The target was the excisionase-family DNA binding domain-containing protein of Methylobacterium pseudosasicola: MTANERGQTGAKTISVEEAGRWLGVSRNTAYEAAGRGEIPTIKIGRLLRVPVAPFERMLGLSANSAEAA

The starting antibody Fv, numbered sequentially along its heavy (H:) and light (L:) chains, with target residues left unprefixed, was: VH: EVQLVQSGPELKKPGASVKVSCKASGYNFTDHAINWVRQAPGQGLEWMGWIVPKVGKSTYADDFKGRFVFSLDTSVSTAYLQISSLKAEDTAVYYCERPGVYSNWGQGTLVTVSS VL: DIQVTQSPSSLSASVGDRVTITCITSTDVGSKLNWYQQKPGKVPKLLISGASTLQPGVPSRFSGSGSGTDFTLTISSLQPEDVATYYCLQYNYLPLTFGQGTKVEIK

Predicted structure:
């Protein structure tokens, strides 16, 4: 499991598969959802990554204004 | 104002099923996950898992994979917990919670399982 | 699963005492640890999010500190209304895991 921590240089990301585990879906389903824009993604080279901050906001785990909570 | 209102207490016999409801109001239901948390009498809090309305899928802690099923009806902003094949050790208060910094708890539903 | 161990399991203190409750996680959870208060007969209430962020409406005598594996909830001056069981929750890894709770009573 990759780091979910903020505060490092640059934005943290997790794999699409790991985002899928938090959502309760398979790897394939997670990639399909990412392709439809249902999971936030950015492209880093050839890799599709899930930025942790938008993902946590999508789940309601952190504040919409991010740092205010 | 945000509210999570749960269905009333249940008295069941071993082997029966129960369905607990959790009706949300005061926020956009699909913007937040819903936690389910168990508290057996005199015991601590135990995370059972959660359901993500945006996707309609659930994640369960290992002890709750099987007889425990989370579901939704988004048309009425309601989450459900169904427990099948009830056992005496399922006797507990079951809470729904909007998790994270916007934490808001339902009032809890006591499920009592006895002969 | 991440284990979360609270200390002490229970304590009894006088009004005005400084009370410290600790939470130790088996793996580094960063700052992703919450503190909850459950008064007798009531539902739990979030006090502290993200290890140290005091929730709106929570009295300033409550504070949280720590990161990584060692976390502390402090009540600077215990009041009668602080009688409750306190729980920590790590949310860095699935499954989410609560500590076993610390029951706080007045002598």
């Amino acid at each position: 499991m990759t780091a979910n921590e903020r505060g490092q240089t640059g934005a943290k990301t997790i794999s699409v598969e790991e985002a899928g585990r938090w959502l309760g879906v398979s790897r394939n389903t997670a990639y399909e959802a990412a392709g439809r824009g249902e999971i936030p993604t950015i492209k880093i080279g050839r890799l599709l990554r899930v930025p942790v901050a938008p993902f946590e906001r999508m789940l309601g785990l952190s504040a919409n204004s991010a740092e205010a909570a | 104002e945000v509210q999570l209102v749960q269905s009333g207490p249940e008295l069941k016999k071993p082997g029966a099923s129960v369905k607990v409801s959790c009706k949300a109001s005061g926020y956009n239901f699909t913007d937040h996950a819903i936690n389910w948390v168990r508290q057996a009498p005199g015991q601590g809090l135990e995370w059972m898992g959660w359901i993500v309305p945006k996707v309609g899928k659930s994640t369960y802690a290992d002890d709750f994979k099987g007889r425990f099923v989370f579901s939704l009806d988004t048309s009425v902003s309601t989450a459900y917990l169904q427990i099948s094949s009830l056992k005496a050790e399922d006797t507990a208060v079951y809470y729904c919670e909007r998790p994270g910094v916007y934490s808001n708890w339902g009032q809890g539903t006591l499920v009592t399982v006895s002969s | 699963d991440i284990q979360v161990t609270q200390s002490p399991s229970s304590l009894s203190a006088s009004v005005g005492d400084r009370v410290t409750i600790t939470c130790i996680t088996s793996t580094d959870v960063g700052s992703k640890l919450n503190w909850y208060q459950q008064k007798p007969g009531k539902v739990p209430k979030l006090l502290i999010s993200g290890a140290s962020t005091l929730q709106p409406g929570v009295p300033s005598r409550f504070s949280g500190s720590g990161s990584g594996t060692d976390f502390t909830l402090t009540i600077s001056s215990l009041q009668p209304e602080d009688v409750a069981t306190y729980y920590c929750l790590q949310y860095n890894y699935l499954p989410l895991t609560f500590g076993q709770g610390t029951k706080v009573e007045i002598k």

All structures and outcomes described here were predicted by modelling, and none was tested experimentally.

In round 1, the predicted affinity of the H:T59A+H:G100I variant was much higher than that of the starting design. In CDR-H2, alanine gave up the threonine's hydrogen bonds to the backbone of W22 and G24. In CDR-H3, where glycine had only grazed G60, H:I100 and its neighbour H:V101 both formed backbone hydrogen bonds with G60 and lay against L61. This hold on the target loop plausibly outweighed the lost bonds, although neither change was tried alone. The variant became the running best.

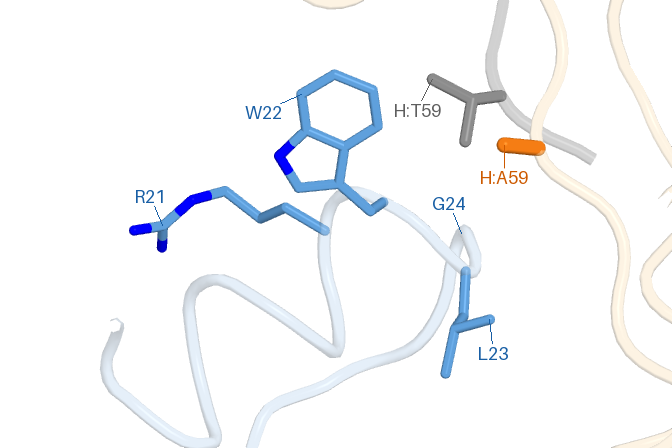
H:T59A beside R21, W22, L23 and G24, with the old side chain in gray, the new one in orange and target residues in blue. Each close-up shows one of several predicted models, with close polar atoms joined by dashes; the text follows the consensus of the predictions, so the two can differ.

Introduced into the running best in round 2, H:W50Y loosened predicted binding and was discarded. Tyrosine at this CDR-H2 position kept the hydrogen bond to the W22 backbone and the contacts with W22 and L59, but no longer reached L61. Despite some new contacts elsewhere, the larger indole appeared better suited to spanning this hydrophobic patch.

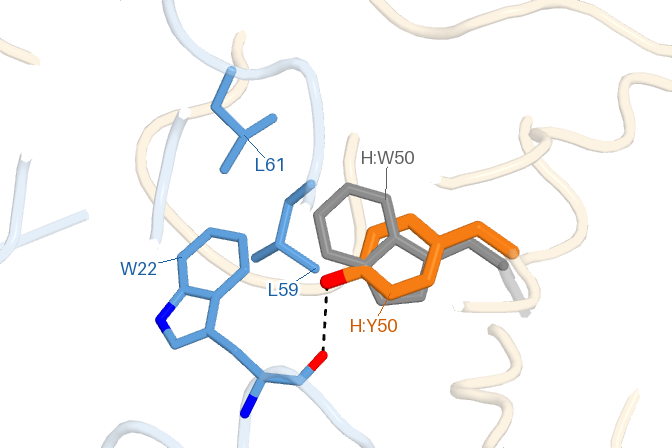
H:W50Y with target residues W22, L59 and L61.

In round 3, H:H32N helped modelled binding and was carried forward. Like histidine, asparagine in CDR-H1 hydrogen-bonded to the R57 backbone and rested against G60. The adjacent H:A33 gained a backbone hydrogen bond with M58, while L:Y93 lost a bond to T2. The smaller side chain may have let CDR-H1 settle closer to the end of the target helix.

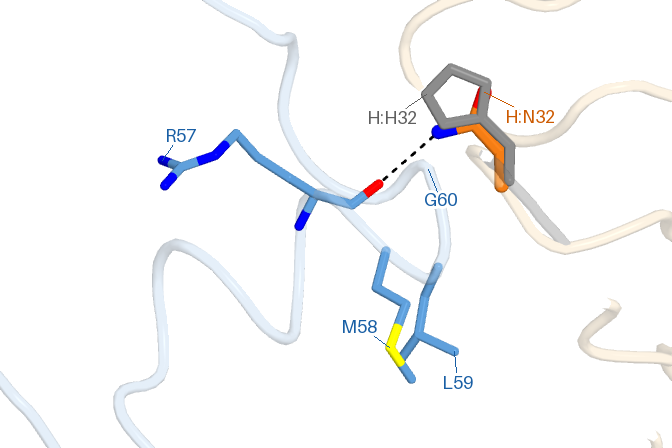
H:H32N alongside target residues R57 to G60.

For predicted binding, H:V52F in round 4 was detrimental, and valine was retained. Phenylalanine added W22 to this CDR-H2 position's contacts with L23 and L59. However, H:V55 parted from L23, H:N32 parted from G60, and H:A33 lost its backbone bond with L59, suggesting that the bulky ring displaced its neighbours.

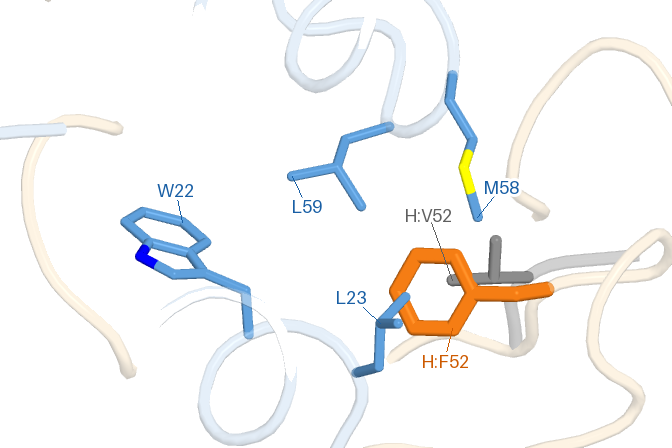
H:V52F among target residues W22, L23, M58 and L59.

The computed affinity of H:V101Y, in round 5, was about the same as that of the running best, which stayed in place. Tyrosine preserved the CDR-H3 backbone bond with G60 and the contacts with S62 and A63, although both it and L:Y91 lost touch with L61. The main-chain bond, available to either residue, may have mattered more here than side-chain size.

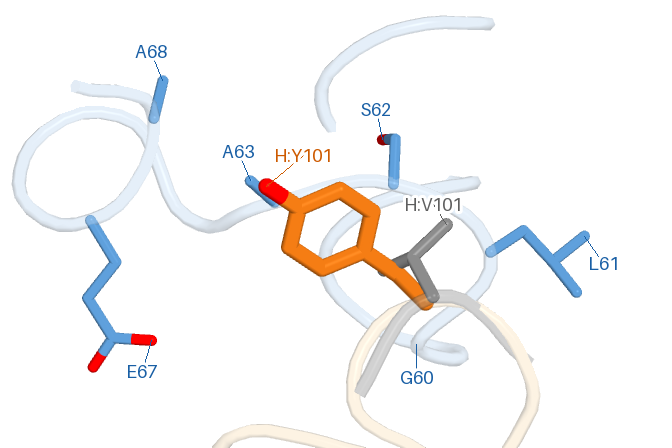
H:V101Y with target residues G60 to A63, E67 and A68.

Built into CDR-H1 in round 6, H:D31P weakened predicted binding and was set aside. Aspartate had sat near the similarly charged E67, whereas proline merely brushed M58. Any relief of repulsion came with the loss of the H:N32 contact with G60 and the H:A33 backbone bond with L59. Proline's constrained backbone probably distorted the adjoining stretch of the loop.

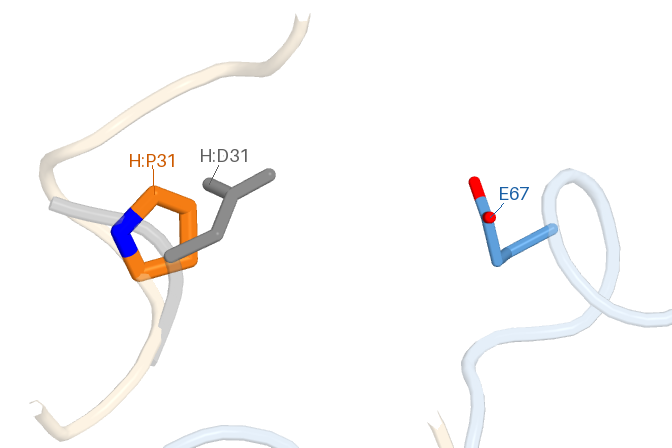
H:D31P and target residue E67.

In round 7, H:K54R was neutral for modelled binding and was not adopted. Arginine lay against M58 just as lysine had, consistent with either long, positively charged side chain serving equally well at this CDR-H2 position.

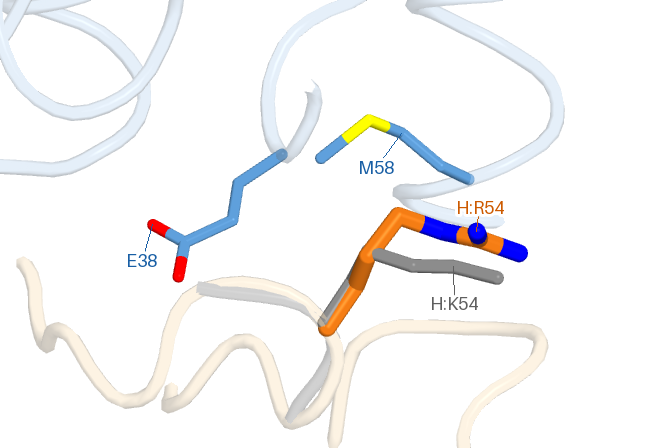
H:K54R with target residues E38 and M58.

For binding to the target, H:D31S in round 8 was predicted to be neutral, leaving the running best unchanged. Serine removed the negative charge near E67 and made only glancing contact with R57 and M58. The repulsion therefore seemed to cost little, and the earlier penalty more likely arose from proline itself than from the loss of aspartate.

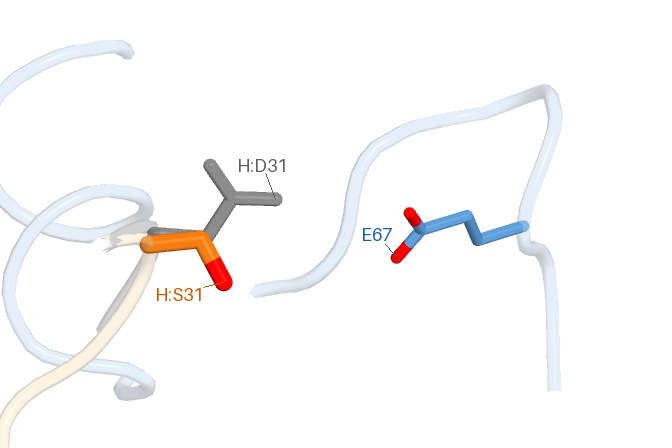
H:D31S and target residue E67.

In round 9, the H:P99G variant had higher predicted affinity than the running best and replaced it. Neither residue made more than marginal contact with L59 and G60, but the neighbouring H:I100 gained backbone hydrogen bonding to G60, reinforcing the pairing seen in round 1. Glycine's flexibility presumably allowed CDR-H3 to align better with the target's main chain.

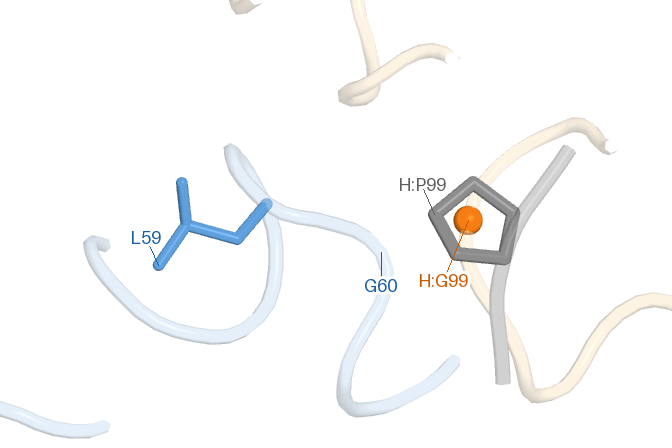
H:P99G beside target residues L59 and G60.

Placed in the running best in round 10, H:A33I greatly loosened predicted binding and was rejected. This CDR-H1 alanine had nestled against L59 while forming backbone hydrogen bonds with M58 and L59. The variant could not be reliably positioned on the target, so its contacts were unknown, but such a close main-chain approach probably left no room for a branched side chain.

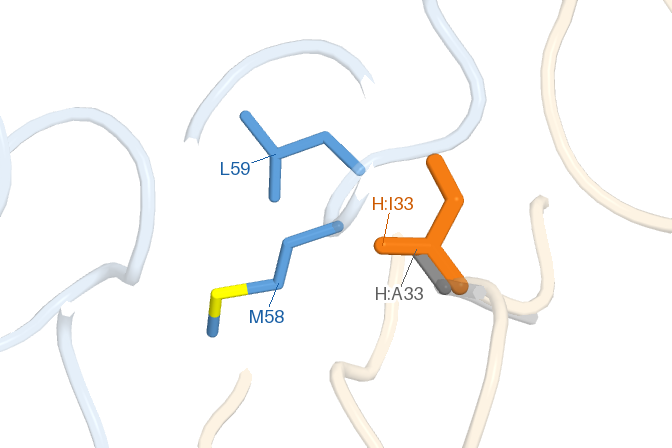
H:A33I with target residues M58 and L59.

In round 11, H:Y102F made little difference to computed binding and was not kept. Phenylalanine maintained the CDR-H3 contacts with A63 and E67 and also met G60, while H:V101 lost contact with A63. The ring seemed sufficient here, with little contribution from the hydroxyl.

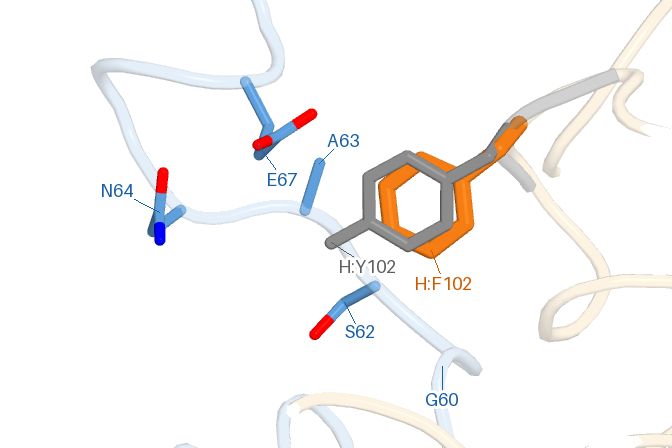
H:Y102F with target residues G60, S62, A63, N64 and E67.

For modelled binding, L:N92H in round 12 was neutral, and asparagine remained. Both residues at this CDR-L3 position touched M1, bonded to its backbone and hydrogen-bonded to T2, although histidine made the M1 bond through its own main chain. The target's N-terminus apparently accommodated either polar residue.

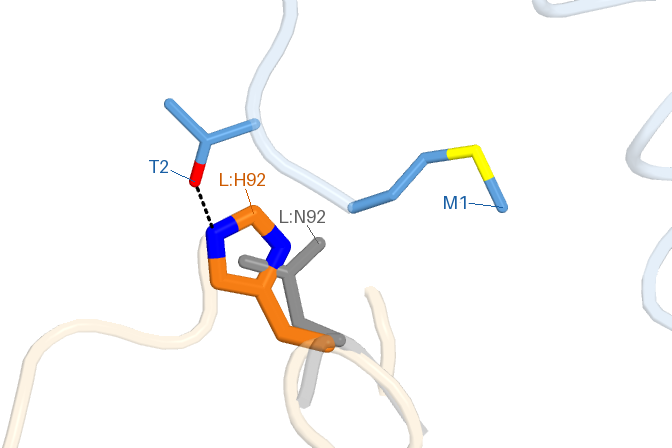
L:N92H beside target residues M1 and T2.

In round 13, the expected affinity of H:R98S+H:I100L was lower than that of the running best, and the pair was dropped. Serine abolished the CDR-H3 salt bridge to E67 and found no lasting contact in its place, whereas leucine reproduced isoleucine's interactions with G60 and L61. The bonds from H:N32 to R57 and from H:A33 to M58 also disappeared. The missing charge pair was a plausible cause, but an effect of leucine's different shape could not be excluded.

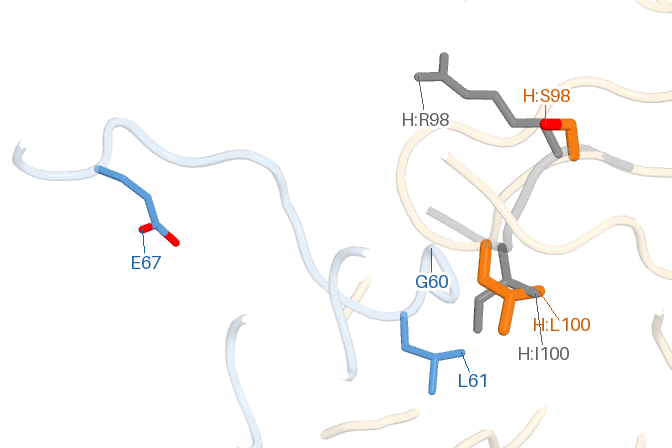
H:R98S+H:I100L with target residues G60, L61 and E67.

Engineered into the running best in round 14, H:V101D+L:Y91H sharply weakened predicted binding and was not taken further. The original residues, in CDR-H3 and CDR-L3, had both leaned on L61, and valine had also contacted S62 and A63 and bonded to G60. No dependable model of the complex emerged. Surrounding a leucine with charged and polar groups may have been costly, though the changes could not be judged separately.

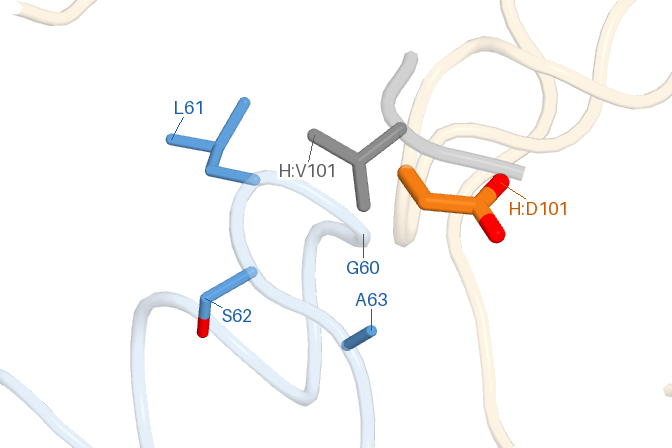
H:V101D, with the variant laid onto the earlier design's pose, beside target residues G60 to A63.

In round 15, H:I100G+H:V101K hindered predicted binding and was discarded. Glycine kept the backbone bond with G60 but had no side chain to cover L61. Lysine exchanged valine's interactions along G60 to A63 for a contact with S65. Although L:S49 gained a hydrogen bond to the A63 backbone, the H:R98 salt bridge, the H:N32 contact with G60 and the H:A33 bond with L59 were lost. Together, the changes seemed to release L61 and shift the wider interface.

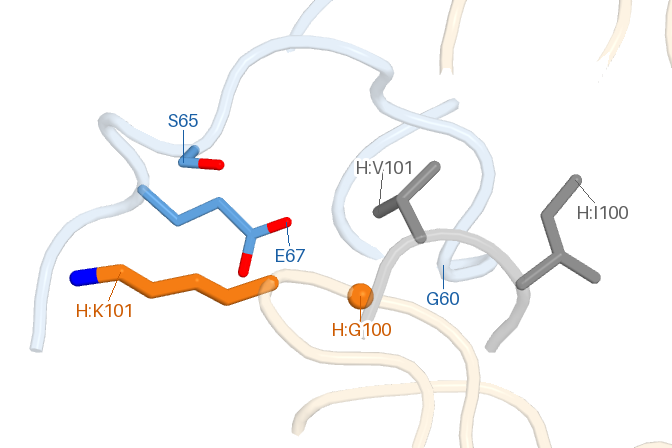
H:I100G+H:V101K, with the old binder laid onto the new pose, near target residues G60, S65 and E67.

The best design overall carried H:H32N+H:T59A+H:P99G+H:G100I, had a confidently modelled interface and was predicted to bind far better than the starting Fv. Its sequence was: VH: EVQLVQSGPELKKPGASVKVSCKASGYNFTDNAINWVRQAPGQGLEWMGWIVPKVGKSAYADDFKGRFVFSLDTSVSTAYLQISSLKAEDTAVYYCERGIVYSNWGQGTLVTVSS VL: DIQVTQSPSSLSASVGDRVTITCITSTDVGSKLNWYQQKPGKVPKLLISGASTLQPGVPSRFSGSGSGTDFTLTISSLQPEDVATYYCLQYNYLPLTFGQGTKVEIK

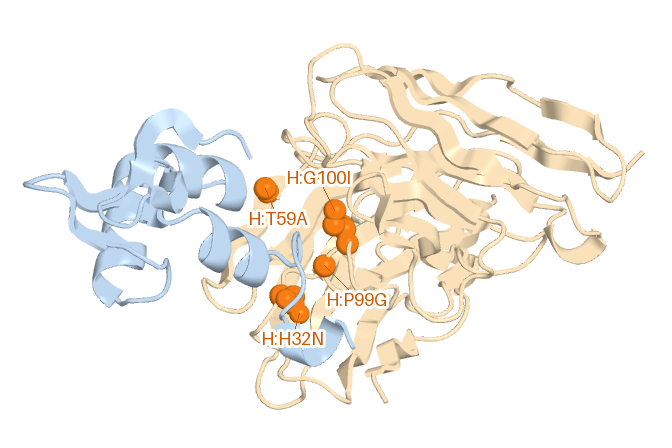
The final complex, with the target in pale blue, the binder in pale orange and side chains that differ from the start as orange spheres.

Against this target, the predictions favored a binder that hydrogen-bonded to the main chain from R57 to G60, where a helix gave way to a loop, and covered the nearby hydrophobic side chains. The backbone pairing was best served by small residues: asparagine at H:32, alanine at H:33 and glycine at H:99. The patch of W22, L23, L59 and L61 suited a broad tryptophan at H:50 and a compact valine at H:52, with H:I100, H:V101 and L:Y91 gathered around L61. Salt bridges from H:R98 to E67 and from L:K32 to E56 accompanied this core, although their individual value was not established.

Similar side chains were interchangeable at H:54, H:102 and L:92, and serine at H:31 and tyrosine at H:101 were tolerated without gain. The predictions disfavored added bulk at H:33 or H:52, a smaller ring at H:50, proline at H:31, and the paired changes that removed the H:98 arginine or traded the hydrophobic cover of L61 for charged residues.